Mutating a nanobody against a YmaF family protein

The target is a YmaF family protein from Bacillaceae, possibly a single domain of it: MLIPIGTVKPHHSHRFFARTTLVKGHYHYIEGFTKTVNGNGLDGHVHAFQGITSNQGKHYHRFYSVTGPAIPLGDGGHYHEISDRTYYNYDEPLELLYGGVQYAANERPKHDHQFKGITYEAVGYDPYYERIFS

The starting nanobody, numbered sequentially along its chain: QVQLQESGGGLVQAGGSLRLSCAASGNVSGILYMGWYRQAPGKERELVAGITHGGRTFYADSVKGRFTISRDNAKNTVYLQMNSLKPEDTAVYYCAVLPIPPRYRGDGYDYWGQGTQVTVSS

Folding the sequences together gives this model.
């Protein structure tokens, strides 16, 4: 299938939700929606995703990653795997300017967390596409 | 904003090898993801291999064990080593790039190369 990234409507996104690994006695949740893509379960497309973890102990982490390729479901839907590391506590993203967030006090040891999971079903999916893949 | 230069395609006999390259330049500090996709005449474009900035790799089942994707972060370049080529590997090969930060937009500013022809003769 042609992957007409960004040119054909409708686009779709996937919700994600995962708990990070336990590091230094705590964990965080990551959640949000991936960036949108025009694609289907058979074309191997991926989604970028980013966000900020849940706040735990007056700190948080940023994450900035990409899913694995689309994995088809038998009923015409699809999902993606997620597996990556957060940035260090209070680290800036490579290119993004530090927003309005405050850095926590420097007494906390530098650390990051891993996360792993799968996305939920596509959101914003057109019923028209369901007929194509069912 | 981001320019992609593909190279390394050509004509090769079955059982032979080719190495494709995709170099990203322009307004980009790095590559979040790069994938190789291919399209044969009359067929839809499909994933061949992909690699993330962290080094995680993905392969289509049809190429596992024969193709290897790798990257050179200093050059913003991704390579596809294609060994044990078969006539069914004949296609136009495209690289697709998600830069850091990714620039997915609703209007379709994803970055694709122009394509490089790979022809495997029997």
């Amino acid at each position: 299938m042609l992957i007409p990234i960004g040119t054909v409507k409708p686009h779709h996104s996937h919700r994600f939700f995962a708990r990070t690994t336990l590091v230094k006695g705590h964990y965080h949740y990551i959640e949000g929606f991936t960036k949108t893509v025009n694609g289907n379960g058979l074309d191997g497309h991926v989604h970028a995703f980013q966000g900020i973890t849940s706040n735990q102990g007056k700190h948080y982490h940023r994450f900035y990653s990409v899913t694995g390729p689309a994995i088809p479901l038998g009923d015409g839907g699809h999902y993606h795997e997620i597996s990556d590391r957060t940035y260090y506590n209070y680290d800036e993203p490579l290119e993004l300017l530090y927003g309005g967030v405050q850095y926590a006090a420097n007494e906390r040891p530098k650390h990051d967390h891993q996360f792993k999971g799968i996305t939920y079903e596509a959101v914003g999916y057109d019923p028209y596409y369901e007929r194509i893949f069912s | 904003q981001v320019q992609l230069q593909e190279s390394g395609g050509g004509l090769v006999q079955a059982g032979g090898s080719l190495r494709l390259s995709c170099a990203a330049s322009g307004n980009v500090s790095g590559i979040l993801y790069m994938g190789w996709y291919r399209q044969a005449p009359g067929k839809e474009r499909e994933l061949v291999a992909g690699i993330t900035h962290g080094g995680r790799t993905f392969y289509a089942d049809s190429v596992k064990g024969r193709f290897t994707i790798s990257r050179d972060n200093a050059k913003n370049t991704v390579y596809l080593q294609m060994n044990s080529l078969k006539p069914e590997d004949t296609a136009v090969y495209y690289c697709a790039v998600l830069p850091i930060p990714p620039r997915y937009r609703g209007d379709g500013y994803d970055y694709w190369g122009q394509g490089t022809q790979v022809t495997v003769s029997s």

Nothing here comes from a binding experiment; every structure and effect is a prediction.

Problem 1. The starting nanobody is the template until a better design replaces it. Its Arg105, in the CDR3 loop, only grazes target His11. What does mutating Arg105 to Thr do?

Solution. The mutation is predicted to be harmless, but brings no gain and is not kept. Thr105 has no stable target contact, and the arginine probably contributes little.

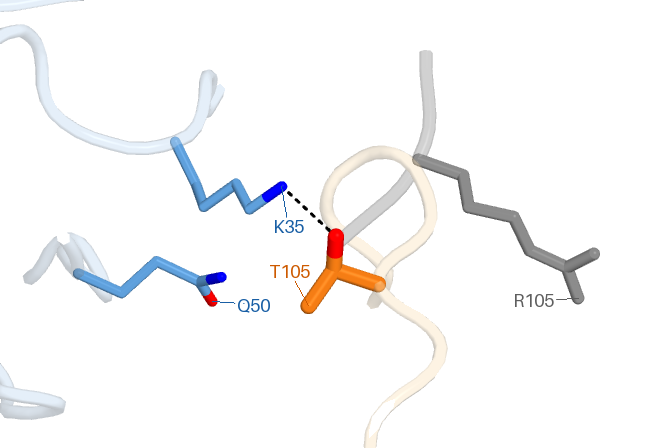
Arg105 to Thr near target Lys35 and Gln50, with the old binder overlaid on the new pose (old side chain gray, new orange, target residues blue). Only one of the repeated predictions is pictured each time, with dashes for its possible hydrogen bonds; the text goes by what most predictions agree on, which may be fewer bonds.

Problem 2. Binder Thr52, in CDR2, rests against target Val66. How does Thr52 to Ser fare?

Solution. Predicted affinity is about level, and the template stays. Serine only brushes Val66, so threonine's extra methyl group seems dispensable.

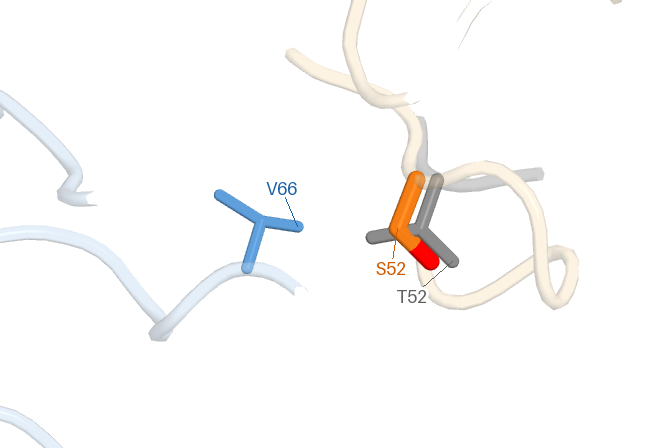
Thr52 to Ser beside target Val66.

Problem 3. Binder Arg56, in CDR2, forms a salt bridge with target Glu81. What follows from Arg56 to Ser?

Solution. Predicted affinity falls sharply, and no reliable binding pose emerges. Serine has neither arginine's charge nor its reach, and either loss could matter.

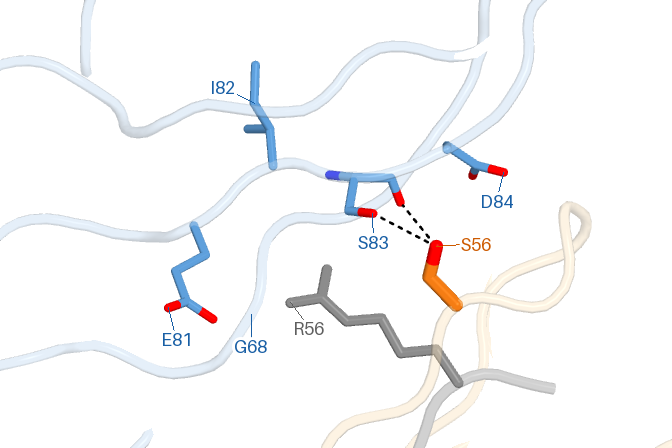
Arg56 to Ser with target Gly68 and Glu81 through Asp84.

Problem 4. Binder Leu32, in CDR1, lies against target Ser65 and Val66. What happens with Leu32 to Pro?

Solution. The variant is a poorer predicted binder. Proline meets target Tyr64 and Val66 in a shifted pose, while binder Thr52 loses its packing with Val66 and binder Pro102 with Tyr64. Proline's constrained backbone may reshape the loop.

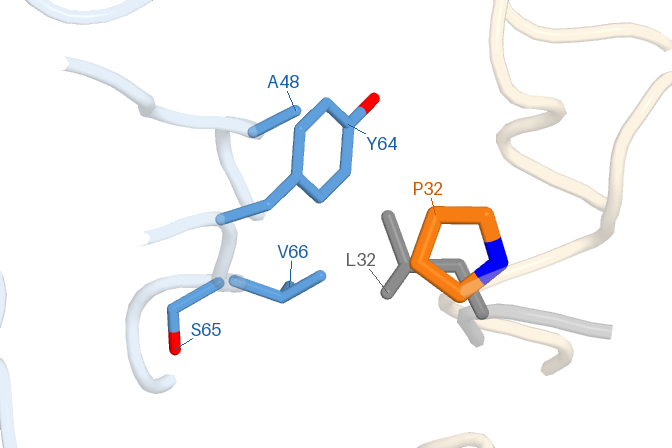
Leu32 to Pro among target Ala48, Tyr64, Ser65 and Val66.

Problem 5. This round changes the same leucine beside target Ser65 and Val66. What about Leu32 to Phe?

Solution. It scores far below the template and cannot be placed with confidence. A rigid ring may fit poorly where the smaller leucine sits.

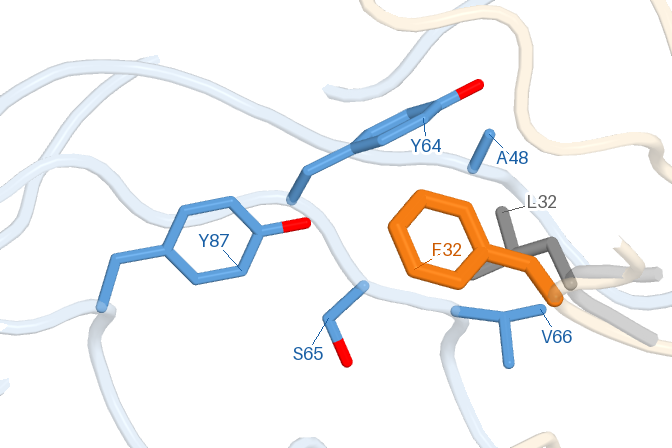
Leu32 to Phe among target Ala48, Tyr64, Ser65, Val66 and Tyr87.

Problem 6. Binder Leu32 contacts target Ser65 and Val66, and Pro102 in CDR3 contacts target Ala48 and Tyr64. What if Leu32 to Phe comes with Pro102 to Phe?

Solution. The pair is predicted to be harmful, though less so than Phe32 alone. The nanobody shifts, setting Phe32 against target Ala48, Ser65 and Val66, and Phe102 against target Lys35. Binder Arg56 trades its salt bridge for a hydrogen bond to the backbone of target Ser83. The shift may partly accommodate the ring at position 32.

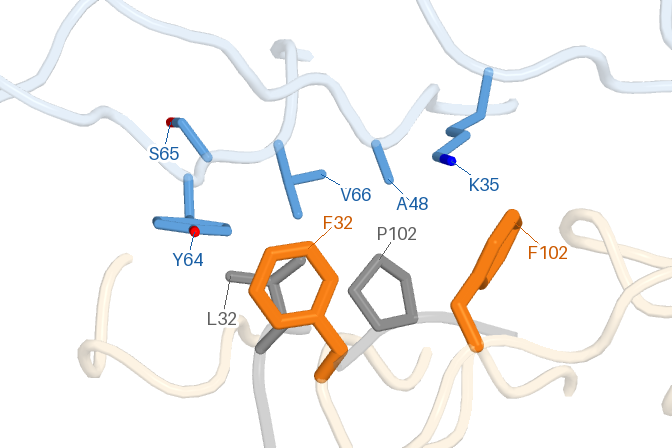
Leu32 to Phe and Pro102 to Phe with target Lys35, Ala48 and Tyr64 through Val66.

Problem 7. Binder Phe58, in CDR2, covers target Gly68 and Pro69. How does Phe58 to Leu compare?

Solution. Predicted affinity is much lower, and the pose is uncertain. Glycine and proline offer a shallow surface that suits a flat ring, so hydrophobicity alone is probably insufficient.

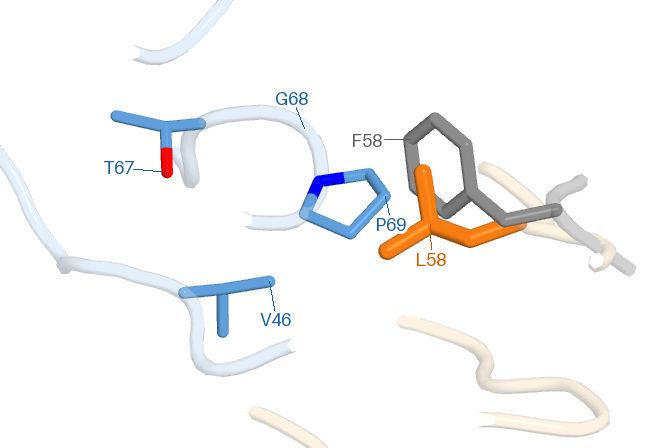
Phe58 to Leu near target Val46, Thr67, Gly68 and Pro69.

Problem 8. At that same contact with target Gly68 and Pro69, what does Phe58 to Arg do?

Solution. This is a far poorer predicted binder, with no dependable pose. Arginine has a flat tip, but its charge is probably costly to bury here.

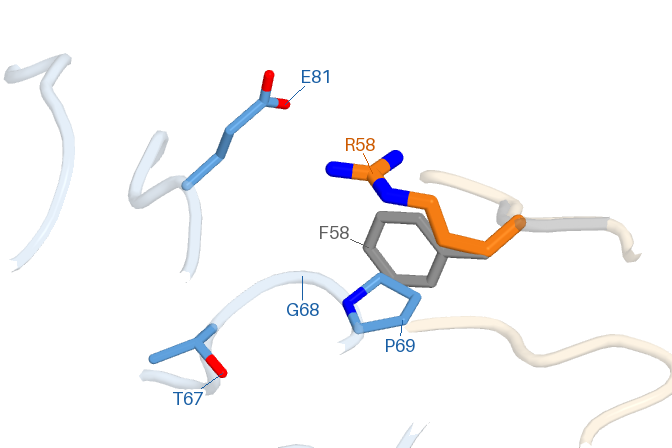
Phe58 to Arg, overlaid on the earlier pose, with target Thr67, Gly68, Pro69 and Glu81.

Problem 9. The template still has its ring over target Gly68 and Pro69. What comes of Phe58 to Val?

Solution. Predicted affinity falls steeply, and no convincing complex forms. Short, branched valine likely cannot span the patch.

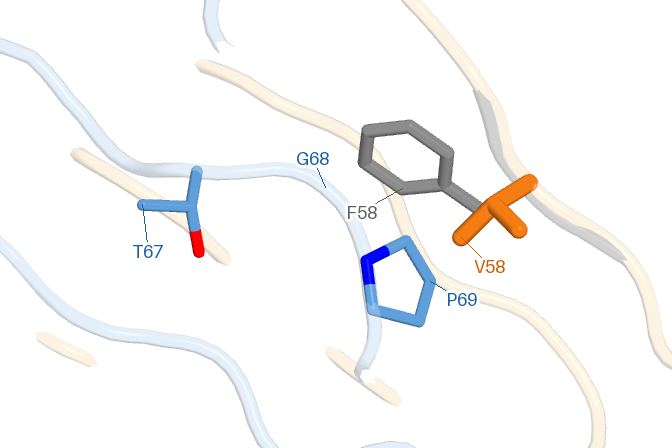
Phe58 to Val, overlaid on the earlier pose, with target Thr67, Gly68 and Pro69.

Problem 10. Binder Tyr33, in CDR1, nestles against target Val46 and Val66. What is the effect of Tyr33 to Arg?

Solution. The mutation is predicted to be very harmful, leaving the pose unresolved. The valines presumably favor an aromatic neighbor over a charged one.

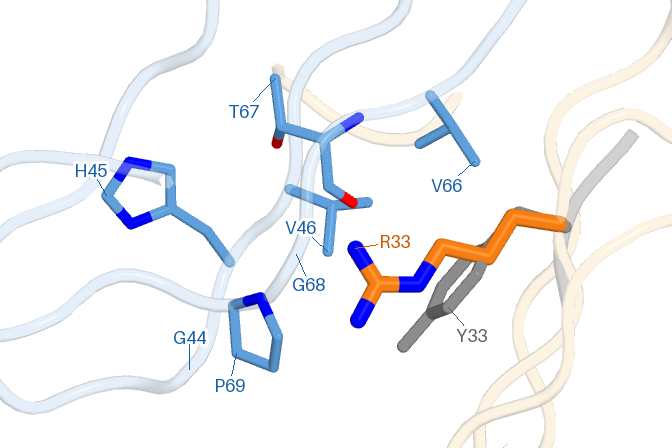
Tyr33 to Arg, overlaid on the earlier pose, with target Gly44 through Val46 and Val66 through Pro69.

Problem 11. Binder Arg56 pairs with target Glu81 in the template. How does Arg56 to Asn fare?

Solution. The variant scores far below the template and lacks a trustworthy pose. Like serine, asparagine is polar but neutral and shorter, suggesting a need for length, charge or both.

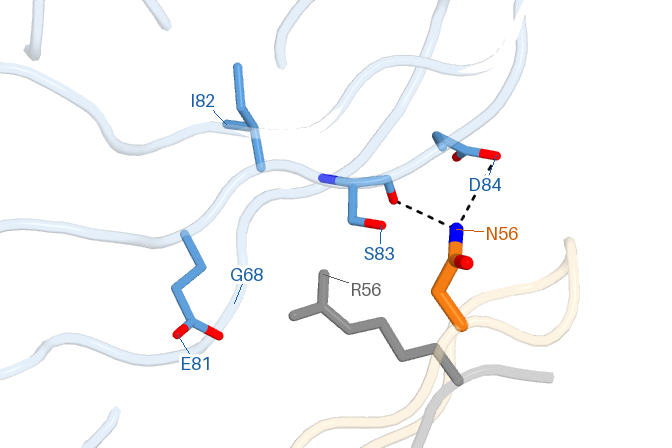
Arg56 to Asn with target Gly68 and Glu81 through Asp84.

Problem 12. Binder Tyr104, in CDR3, leans on target Lys35 and Val37. What happens with Tyr104 to Asp?

Solution. Predicted affinity hardly changes, so tyrosine stays. The pose moves, Asp104 just skims Lys35, and binder Pro102 loses its packing against target Tyr64. The lost contacts appear to be minor or offset by the shift.

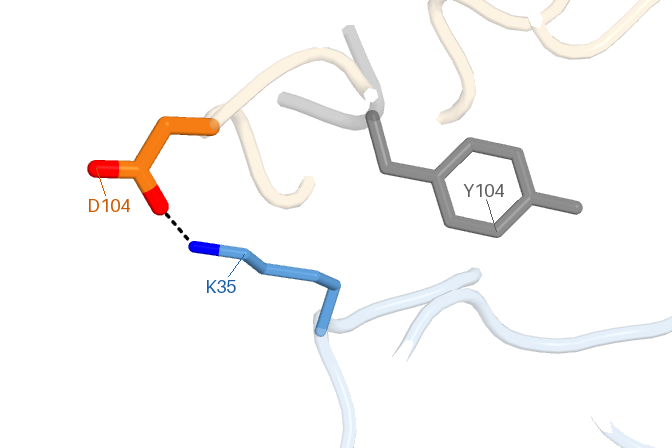
Tyr104 to Asp near target Lys35, with the old binder overlaid on the new pose.

Problem 13. This round returns to the binder ring over target Gly68 and Pro69. What does Phe58 to Asn do?

Solution. Predicted affinity is far lower, with no credible placement. A small polar amide probably cannot replace the ring's broad face.

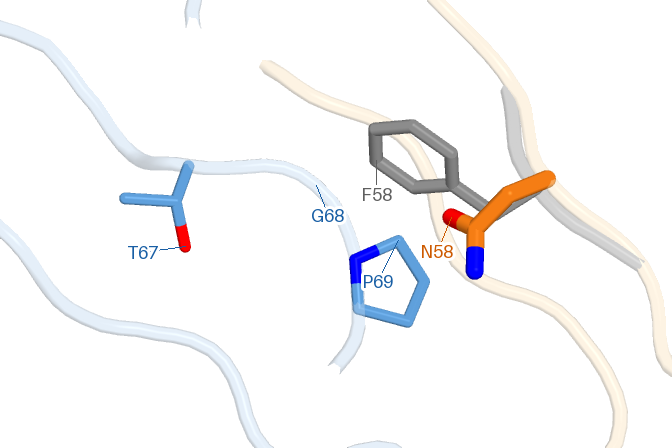
Phe58 to Asn, overlaid on the earlier pose, with target Thr67, Gly68 and Pro69.

Problem 14. Binder Pro101, in CDR3, makes only glancing contact with target Tyr64. How does Pro101 to Thr compare?

Solution. It is a better predicted binder and becomes the template. Threonine also only grazes Tyr64, but the pose shifts, and binder Leu32 packs against that tyrosine in place of binder Pro102. Removing proline may let the loop settle differently, though the contacts do not clearly explain the gain.

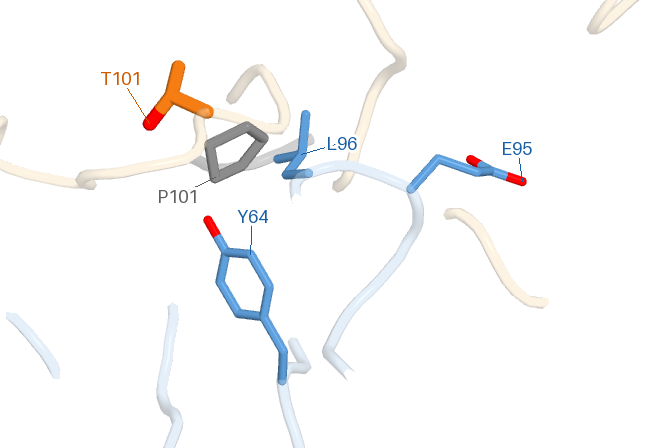
Pro101 to Thr near target Tyr64, Glu95 and Leu96.

Problem 15. In CDR2, binder Gly54 has no lasting target contact, while Phe58 covers target Gly68 and Pro69. What do Gly54 to Asn and Phe58 to Tyr do together?

Solution. Predicted affinity rises, and both join Thr101 in the template. Tyr58 keeps the ring contacts, while binder Asn54 and His53 both gain hydrogen bonds to target Asp84. The pose shifts, and binder Leu32 loses its packing with target Tyr64. The new bonds may explain the gain, but neither mutation is tested alone, so neither can take the credit.

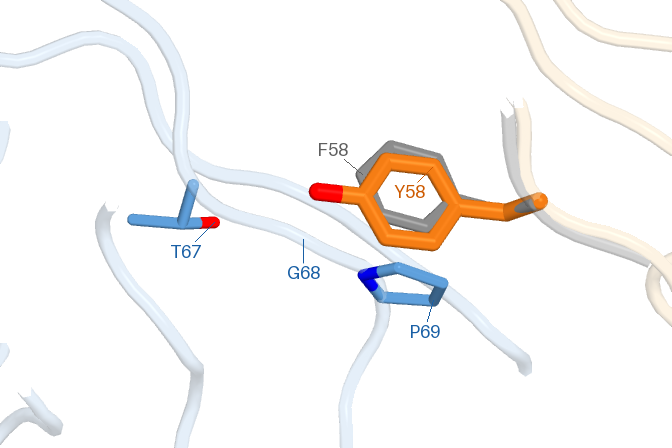
Phe58 to Tyr with target Thr67, Gly68 and Pro69.

Problem 16. Binder Leu32 now sits against target Ala48, Ser65 and Val66. What follows from Leu32 to Tyr?

Solution. The variant scores below the template, so leucine remains. Tyrosine keeps those contacts and adds target Tyr64, but the pose moves. As with phenylalanine, fitting the ring may cost more than it returns.

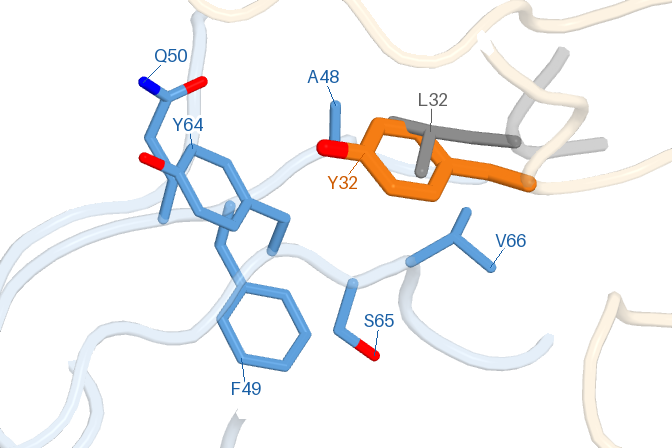
Leu32 to Tyr among target Ala48 through Gln50 and Tyr64 through Val66.

Problem 17. Binder Gly106, in CDR3, has no consistent contact with the target. What does Gly106 to Asp do?

Solution. The mutation is predicted to be helpful and is kept. Asp106 makes a backbone hydrogen bond to target Thr36. Binder Arg105 gains one to target Lys35, and binder Tyr109 settles against target Ile5. Because the new bonds involve backbone, replacing flexible glycine may help through loop shape more than through charge.

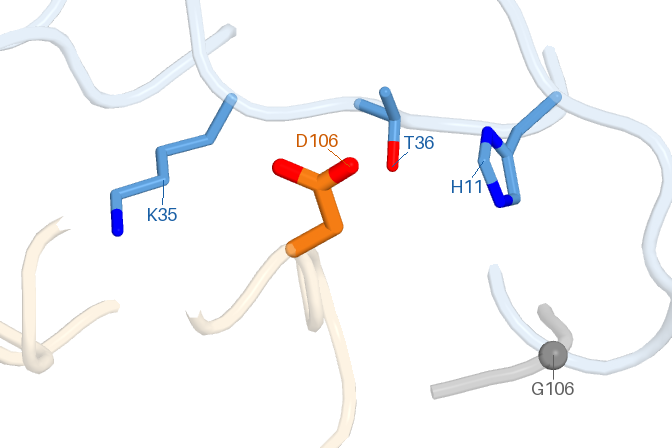
Gly106 to Asp near target His11, Lys35 and Thr36, with the old binder overlaid on the new pose.

The best design combines Gly54 to Asn, Phe58 to Tyr, Pro101 to Thr and Gly106 to Asp. It is a far better predicted binder than the start, with a confidently modelled interface.

Its sequence: QVQLQESGGGLVQAGGSLRLSCAASGNVSGILYMGWYRQAPGKERELVAGITHNGRTYYADSVKGRFTISRDNAKNTVYLQMNSLKPEDTAVYYCAVLPITPRYRDDGYDYWGQGTQVTVSS

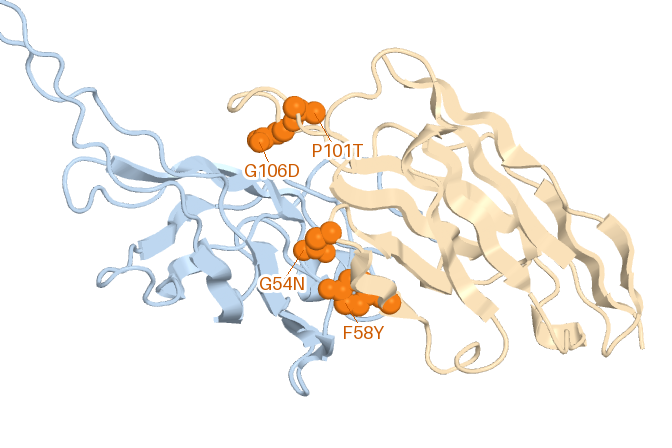
The final complex, with the target pale blue, the binder pale orange and side chains that differ from the start as orange spheres.

For this target, the predictions favor a closely fitted nonpolar center. That means an aromatic ring, Phe or Tyr, at binder position 58 over target Gly68 and Pro69, binder Tyr33 against target Val46 and Val66, and binder Leu32 on the target strand from Tyr64 to Val66. The nanobody's framework residues Tyr37 and Leu47 extend the interface around target Gly44, although no round tests them.

Around that center, the predictions favor polar contacts. Binder His53 and Asn54 offer hydrogen bonds to target Asp84. Position 56 does best with a long, positively charged arginine, whose target partner is Glu81 at the start and Ser83 in the best design. In CDR3, Thr101 and Asp106 suit a loop that bonds to target Lys35, Thr36 and Gln50, largely through backbone. Binder positions 52, 104 and 105 each tolerate the one substitution tried in the starting design.

The predictions disfavor proline or aromatic rings at binder position 32, arginine at 33, short neutral side chains at 56, and loss of the ring at 58.